# An antibody Fv against ferrous iron transport protein A

The binder covers a surface of bacterial ferrous iron transport protein A made up of its N-terminal tail, neighbouring strands, short helices and an acidic loop.

Target: MSDQCHLACSLLELSPGQEGVVDTLEVEPEDNGRLLRLGLTPGRRITLMRKGHGCIISTAGARIAIDERLAAKIYIVREEEIRQ

Starting Fv: VH: QVQLVQSGAEVKKPGASVKVSCKASGYSFSYYGISWVRQAPGQGIEWMGWIIPKNGETNYAQKVQGRVTMTTDRSTSTAYMDLRSLRSDDTAVYYCARSALQRRSGGGYSVEILVWGQGTTVTVSS VL: DVVMTQSPLSLPVTLGQPASISCRSSQSLLSDNGNSLLNWFQQRPGQSPRRLIYKASERASGVPDRFSGSGSGTDFTLKISRVEAEDVGFYYCMQGLQSQLTFGGGTKVEIK

Here is the predicted structure of the unmutated complex.
């Protein structure tokens, strides 16, 4: 797959190994509270570790599993695009 | 909370210009494109263009090429759309929209419109 | 430019019954990663549009599960499984694959 997240995209558009910073959570209020309790707040750096039926991300030394529906709604911004 | 707040309604004569503003909040303004569209009374939606605040890159619809300029002020998180040489068929509601753009492997961008502003009515009449 | 054709243009529906809106593109909307970059927006009377469906079948946040999208390539469908009063308004498809973004002509949903 050659299309790439350059500036901003959801977790589903990342490839394993790519990093980003959480920007917005486009989720229902119930899910928002759960994600915030897991430390997925705007400004948080994350790394996509694995994709399958959902996403496994790394943040602050912890690994968190995010289902596919939810991953499509978490928007991140990418440090690599800043350098271009 | 992501929010796009547009400037108020405008009434213009043919030949004038209009500049619509769009103040964004609740997200990293520089990293998302701003798309501009319009909707004439009782009509569908027409794309006018987009701008990427981080680098100033623009893409304009061919119908308005040469008459439109899109700009941003990153320090105030505000986008602007300036439409010149107005005609009566420019009467419409103008929307700005937060957009995610992804660079395509074959060149250009694909675009996802995420959040819409409330709209700005521009009326052009003699 | 990619031409987006919606049908029907007007869709009177009975409350509680299903509704179906078709959108056809003049060119394939498949991206390199296999997604069809077809979007659906809802515009209720007097409001700005809101995102319903993206990538042909993904529901946006806050969109009830009675809305579903399907299709791939050039032929797409938006379905409302049980129409409710708040579903009245206009529905637009949009292709997001190519830089001259284009919208379908719209479908007016109204209660008969």
């Amino acid at each position: 797959m050659s299309d790439q997240c350059h500036l901003a995209c959801s977790l589903l558009e990342l490839s394993p190994g790519q990093e980003g910073v959480v920007d917005t959570l486009e989720v229902e209020p119930e899910d928002n509270g759960r994600l915030l309790r897991l430390g997925l707040t705007p400004g948080r750096r994350i790394t996509l570790m694995r994709k399958g039926h959902g996403c496994i991300i790394s943040t602050a030394g912890a690994r968190i599993a995010i289902d596919e529906r939810l991953a499509a709604k978490i928007y991140i911004v990418r440090e690599e695009e800043i350098r271009q | 909370q992501v929010q796009l707040v547009q400037s108020g309604a405008e009434v213009k004569k043919p030949g004038a210009s209009v500049k619509v503003s769009c103040k964004a909040s609740g997200y990293s303004f520089s990293y998302y494109g701003i798309s501009w569209v319009r909707q004439a009374p009782g009509q569908g939606i027409e794309w006018m263009g987009w701008i990427i605040p981080k680098n100033g890159e623009t893409n304009y619809a061919q119908k308005v090429q040469g008459r439109v300029t899109m700009t941003t002020d990153r320090s105030t998180s505000t986008a602007y759309m300036d439409l010149r040489s107005l005609r009566s068929d420019d009467t419409a509601v103008y929307y700005c929209a937060r957009s995610a753009l992804q660079r395509r492997s074959g060149g250009g961008y694909s675009v996802e419109i995420l959040v819409w502003g409330q709209g700005t009515t521009v009326t052009v009449s003699s | 430019d990619v031409v987006m054709t919606q049908s029907p243009l007007s869709l009177p529906v009975t409350l509680g019954q299903p509704a179906s809106i078709s959108c056809r593109s003049s060119q394939s909307l498949l991206s390199d990663n296999g997604n069809s970059l077809l979007n659906w927006f809802q515009q209720r009377p007097g409001q700005s549009p809101r995102r319903l469906i993206y990538k042909a079948s993904e529901r946006a946040s806050g969109v009830p599960d009675r809305f579903s999208g399907s299709g791939s390539g050039t032929d797409f469908t938006l379905k409302i499984s049980r129409v409710e009063a708040e579903d009245v308004g206009f529905y637009y498809c949009m292709q997001g694959l190519q830089s001259q973004l284009t919208f379908g002509g719209g479908t007016k949903v109204e209660i008969k």

All structures and effects on binding here come from prediction, with no laboratory measurement behind them. Binder residues are labelled VH or VL and numbered sequentially along each chain; unlabelled residues are the target's. Each trial modifies, and is compared with, the best design so far.

## Trial 1

Problem: Assume leucine in place of VH Tyr27, proline in place of VH Tyr31 and asparagine in place of VH Leu101. VH Tyr31 rests against Leu7, Val77 and Ile82; the others only graze the target. Is binding predicted to drop?

Solution: Yes, sharply, and no reliable pose emerges. Proline may forfeit the ring's hydrophobic packing, though any of the edits could be responsible.

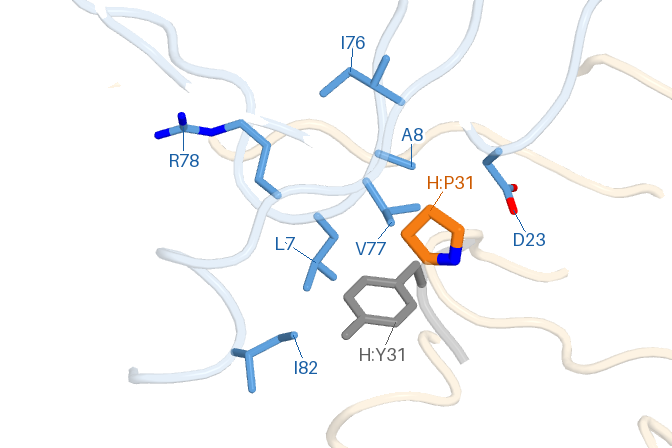
Proline in place of VH Tyr31, overlaid on the earlier pose near Leu7, Val77 and Ile82, with old side chains gray, new ones orange and target residues blue. Throughout, dashed lines are the polar contacts of just the one model drawn; the text follows the consensus of the predictions, so the two can differ.

## Trial 2

Problem: Suppose isoleucine in place of VL Glu58, which has no steady contact. Would that be a predicted upgrade?

Solution: Yes, and the edit is kept. The isoleucine brushes Ala72 and Lys73, and VL Tyr54 now packs against Ala72. A nonpolar side chain probably suits this helix surface.

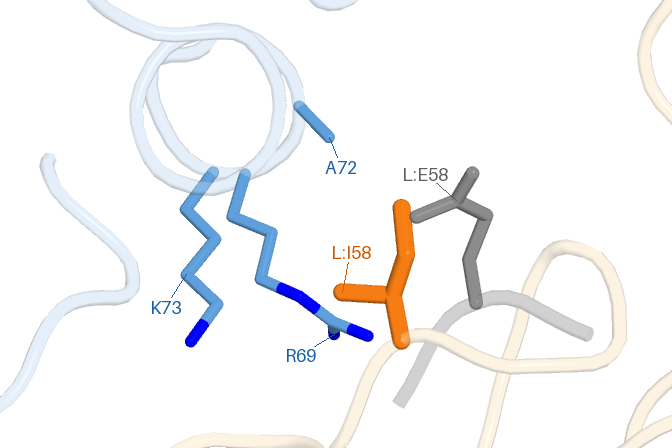
Isoleucine in place of VL Glu58, with Arg69, Ala72 and Lys73.

## Trial 3

Problem: Characterise the outcome of arginine in place of VH Tyr27 and lysine in place of VH Ser105. The tyrosine grazes Asp23 and Thr24; the serine touches Ser2 and hydrogen-bonds through its backbone to Asp3.

Solution: Predicted binding is greatly impaired. The arginine barely reaches the target, the lysine loses hold of the tail, and VH Ser28 loses its backbone bond to Asp23. Positive charge near acidic residues apparently cannot replace a close fit.

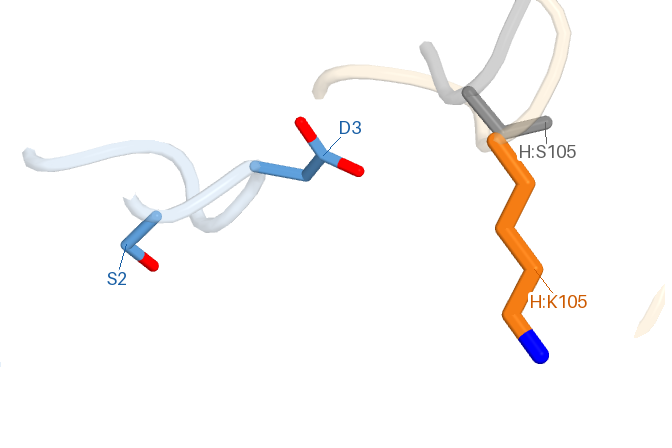
Lysine in place of VH Ser105, with Ser2 and Asp3.

## Trial 4

Problem: Assess whether isoleucine in place of VH Tyr32, lysine in place of VH Ala100 and tyrosine in place of VL Asn33 damage binding. VH Tyr32 packs against Ala8, Asp23 and Val77 and hydrogen-bonds to Asp23. The alanine grazes Ala8 and Tyr75, the asparagine Asp3 and Glu13.

Solution: They do; predicted binding suffers severely, leaving no dependable pose. Losing the ring and putting charge against a hydrophobic patch are both plausible causes.

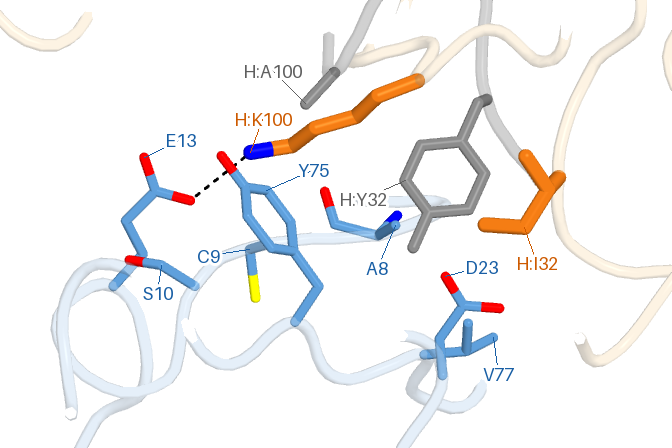
Isoleucine in place of VH Tyr32 and lysine in place of VH Ala100, with Ala8, Asp23, Tyr75 and Val77.

## Trial 5

Problem: Assume glycine in place of VH Ser28 and alanine in place of VH Tyr32. Both existing residues hydrogen-bond to Asp23. Is binding predicted to drop?

Solution: Yes, steeply, with the pose uncertain. Removing both hydroxyls and the ring probably strips too much from the grip around Asp23.

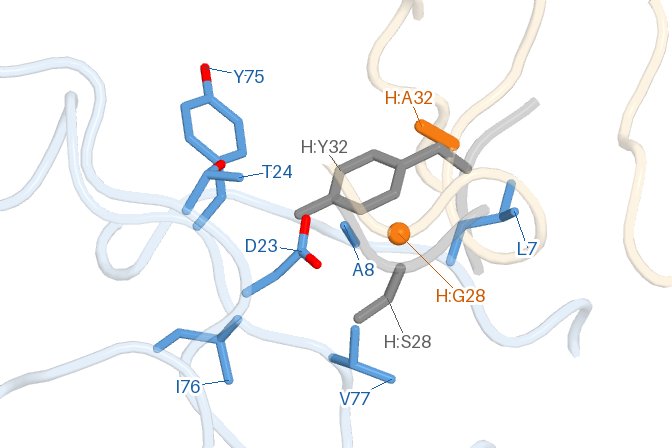
Glycine in place of VH Ser28 and alanine in place of VH Tyr32, with Ala8, Asp23 and Val77.

## Trial 6

Problem: Suppose glutamine in place of VL Ser31, which grazes Asp3, and tyrosine in place of VL Ser61, which touches Val27 and hydrogen-bonds to its backbone. Would binding be expected to improve?

Solution: No, it is more of a wash, and neither is kept. The tyrosine lies along Glu26, Val27 and Glu28, but hydrogen bonds to Val27, Asp3 and Tyr75 disappear, perhaps cancelling the extra packing.

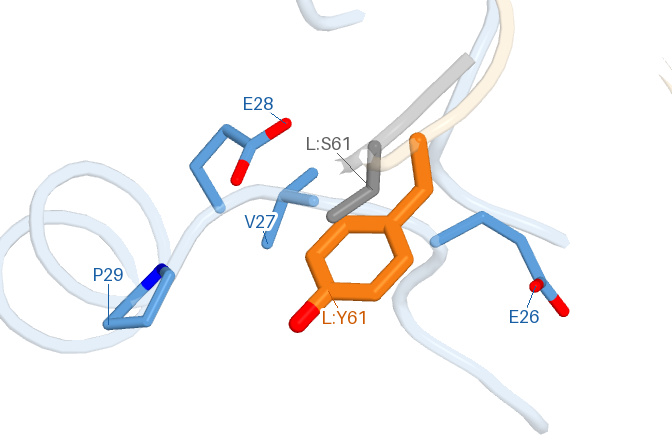
Tyrosine in place of VL Ser61, with Glu26, Val27 and Glu28.

## Trial 7

Problem: Characterise the outcome of phenylalanine in place of VH Ala100, lysine in place of VH Tyr109 and leucine in place of VL Gly34. The alanine grazes Ala8 and Tyr75, the tyrosine rests on His6, and the glycine has no steady contact.

Solution: Predicted binding is far weaker. The phenylalanine reaches Ala8, Cys9, Glu13 and Tyr75, the lysine still meets His6, and the leucine stays clear. Contacts with Val77 and Glu79 vanish, so the added bulk may shift the binder.

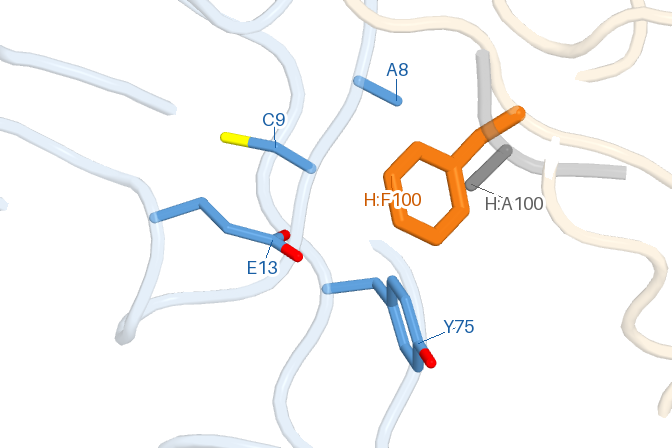
Phenylalanine in place of VH Ala100, with Ala8, Cys9, Glu13 and Tyr75.

## Trial 8

Problem: Assess whether lysine in place of VH Arg103 damages binding. The arginine packs against His6, bonds to it through its backbone and forms a salt bridge with Glu80.

Solution: It doesn't; predicted binding is stable, and the edit is not adopted. Lysine retains only the His6 packing, suggesting that the salt bridge contributes little.

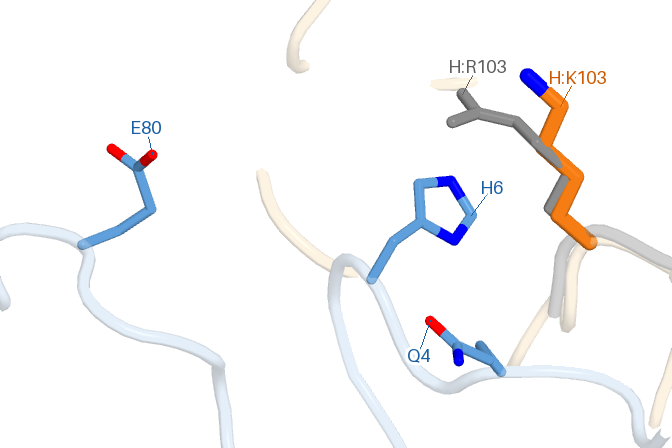
Lysine in place of VH Arg103, with Gln4, His6 and Glu80.

## Trial 9

Problem: Assume serine in place of VH Arg104, which lies against Asp3. Is binding predicted to drop?

Solution: Yes. Serine makes no steady contact, and contacts with Val77 and Glu79 also go. The long, positive arginine probably complements the acidic tail.

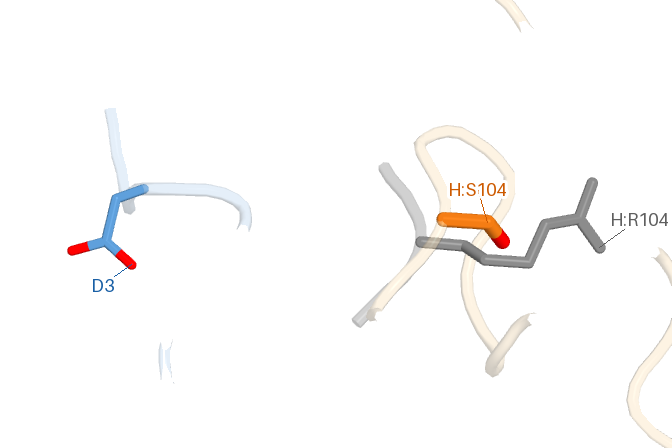
Serine in place of VH Arg104, with Asp3.

## Trial 10

Problem: Suppose isoleucine in place of VH Ala100, which grazes Ala8 and Tyr75, and threonine in place of VH Leu114, which packs against Tyr75. Would that be a predicted upgrade?

Solution: Yes, and both carry forward. Isoleucine packs against Ala8 and Tyr75, threonine eases away, and VL Arg51 replaces VH Glu112 as Tyr75's hydrogen-bond partner. Moderate hydrophobic bulk seems to fit here, though the edits' contributions cannot be separated.

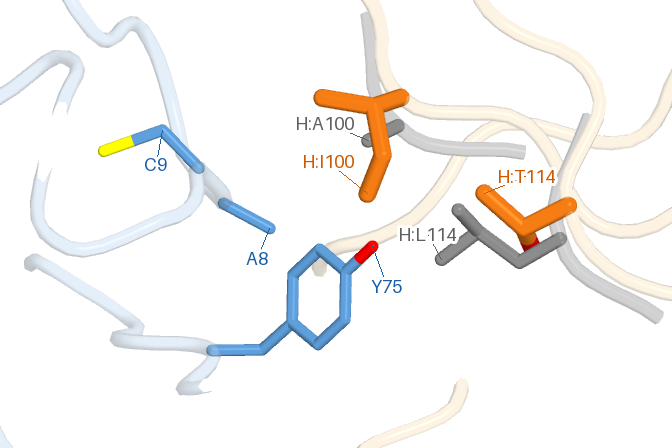
Isoleucine in place of VH Ala100 and threonine in place of VH Leu114, with Ala8, Cys9 and Tyr75.

## Trial 11

Problem: Characterise the outcome of serine in place of VH Tyr27, asparagine in place of VH Arg98 and valine in place of VL Ser61. The old residues respectively graze Asp23 and Thr24, form a salt bridge with Glu26, and hydrogen-bond to Val27.

Solution: Predicted binding is badly impaired. The new serine still grazes the target and valine packs along the acidic loop, but asparagine makes no steady contact. The lost salt bridge is a likely contributor.

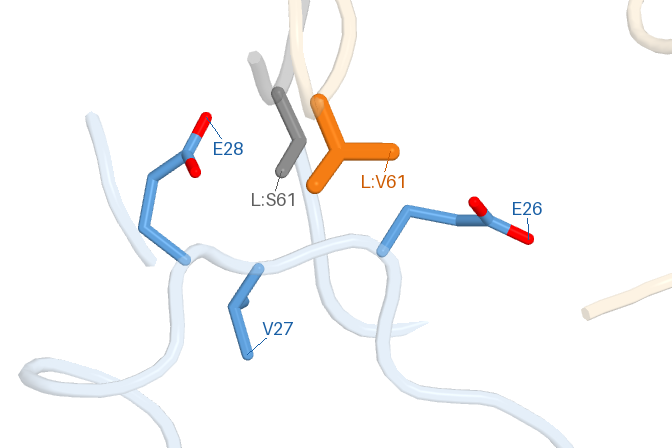
Valine in place of VL Ser61, with Glu26, Val27 and Glu28.

## Trial 12

Problem: Assess whether phenylalanine in place of VH Tyr27, threonine in place of VH Arg98 and arginine in place of VL Ser61 damage binding. The same contacts with Asp23, Thr24, Glu26 and Val27 are involved.

Solution: They do; predicted binding falls heavily, without a trustworthy pose. Removing Glu26's partner may again matter, but the other edits cloud that reading.

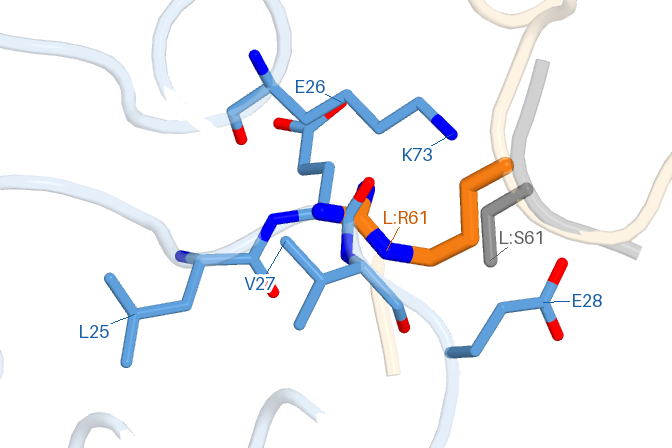
Arginine in place of VL Ser61, overlaid on the earlier pose near Glu26, Val27 and Glu28.

## Trial 13

Problem: Assume isoleucine in place of VH Ser99, lysine in place of VH Arg103 and serine in place of VL Asp32. VH Ser99 has no steady contact, the arginine bonds to Gln4 and His6, and the aspartate touches Ser2 near Asp3. Is binding predicted to drop?

Solution: No, it is predicted to rise, and all three are kept. VL Ser32 hydrogen-bonds to Asp3's side chain and backbone, lysine keeps the Gln4 backbone bond, and isoleucine stays out of contact. Relieving repulsion between the aspartates is a plausible explanation, though untested alone.

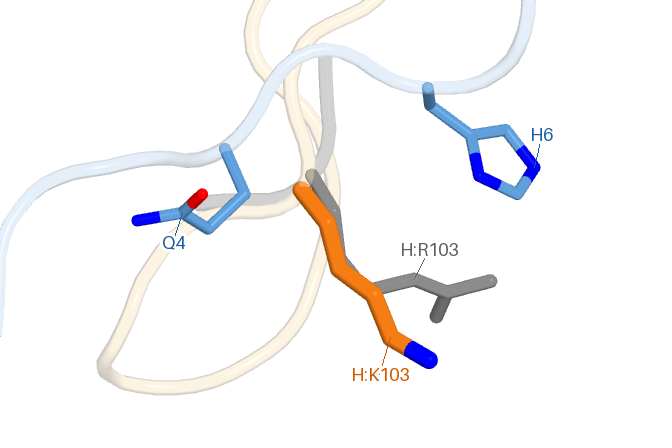
Lysine in place of VH Arg103, with Gln4 and His6.

## Trial 14

Problem: Suppose glutamate in place of VL Ser31, which grazes Asp3. Would that be a predicted upgrade?

Solution: No, a downgrade. Glutamate makes no steady contact, and packing against Leu7, Ala8 and Cys9 is lost elsewhere. Since neutral glutamine was tolerated in trial 6, repulsion from Asp3 seems likely.

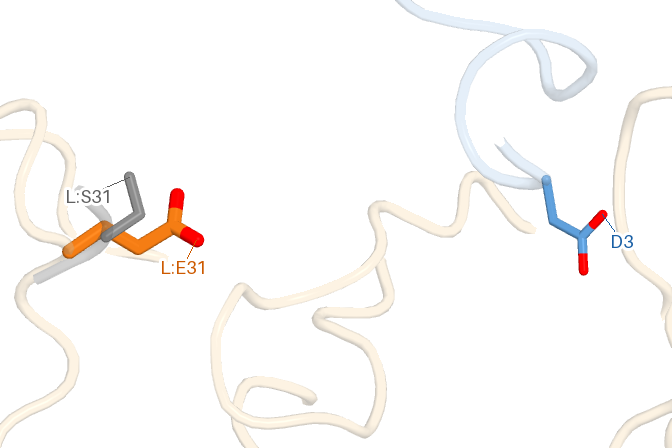
Glutamate in place of VL Ser31, with Asp3.

## Trial 15

Problem: Characterise the outcome of phenylalanine in place of VH Tyr32, isoleucine in place of VH Leu101 and threonine in place of VH Ser105. The tyrosine packs against Ala8 and Tyr75 and bonds to Asp23, the leucine's backbone pairs with His6, and the serine bonds to Met1 and Asp3.

Solution: Predicted binding is essentially unchanged, and none is kept. Phenylalanine loses Asp23 but retains Ala8 and Tyr75, isoleucine adds His6 packing, and threonine still holds the tail. The ring may matter more than its hydroxyl.

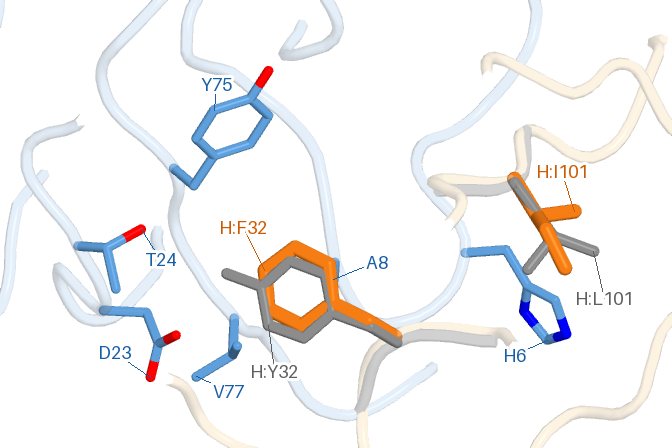
Phenylalanine in place of VH Tyr32 and isoleucine in place of VH Leu101, with His6, Ala8, Asp23 and Tyr75.

## What the target wants

The overall best design comes from trial 13 and is predicted to bind far better than the start. It carries VH Ile99, Ile100, Lys103 and Thr114, and VL Ser32 and Ile58.

Final Fv: VH: QVQLVQSGAEVKKPGASVKVSCKASGYSFSYYGISWVRQAPGQGIEWMGWIIPKNGETNYAQKVQGRVTMTTDRSTSTAYMDLRSLRSDDTAVYYCARIILQKRSGGGYSVEITVWGQGTTVTVSS VL: DVVMTQSPLSLPVTLGQPASISCRSSQSLLSSNGNSLLNWFQQRPGQSPRRLIYKASIRASGVPDRFSGSGSGTDFTLKISRVEAEDVGFYYCMQGLQSQLTFGGGTKVEIK

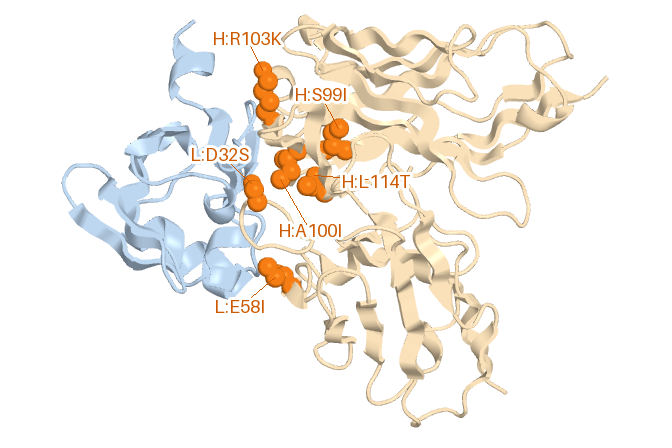
The final complex, with the target pale blue, the binder pale orange and changed side chains as orange spheres.

Although many edits were tested only in combination, the predictions favor hydrophobic cover for Leu7, Ala8, Tyr75 and Val77, supplied by aromatic rings at VH 31 and 32 and a medium branched side chain at VH 100. They also favor a nonpolar VL 58 beside Ala72.

The acidic residues appear to want positive or hydrogen-bonding partners: VH Ser28 for Asp23, VH Arg98 for Glu26, VL Lys55 for Glu13, and VH Arg104 and VL Ser32 for Asp3. A small hydroxyl-bearing residue at VH 105 suits the tail, while VH 103 accepts arginine or lysine.

The predictions argue against negative charge near Asp3 and against shortening VH Arg104. More tentatively, they discourage removing the VH 31 or 32 rings, replacing VH Tyr27 or Arg98, and putting lysine or phenylalanine at VH 100.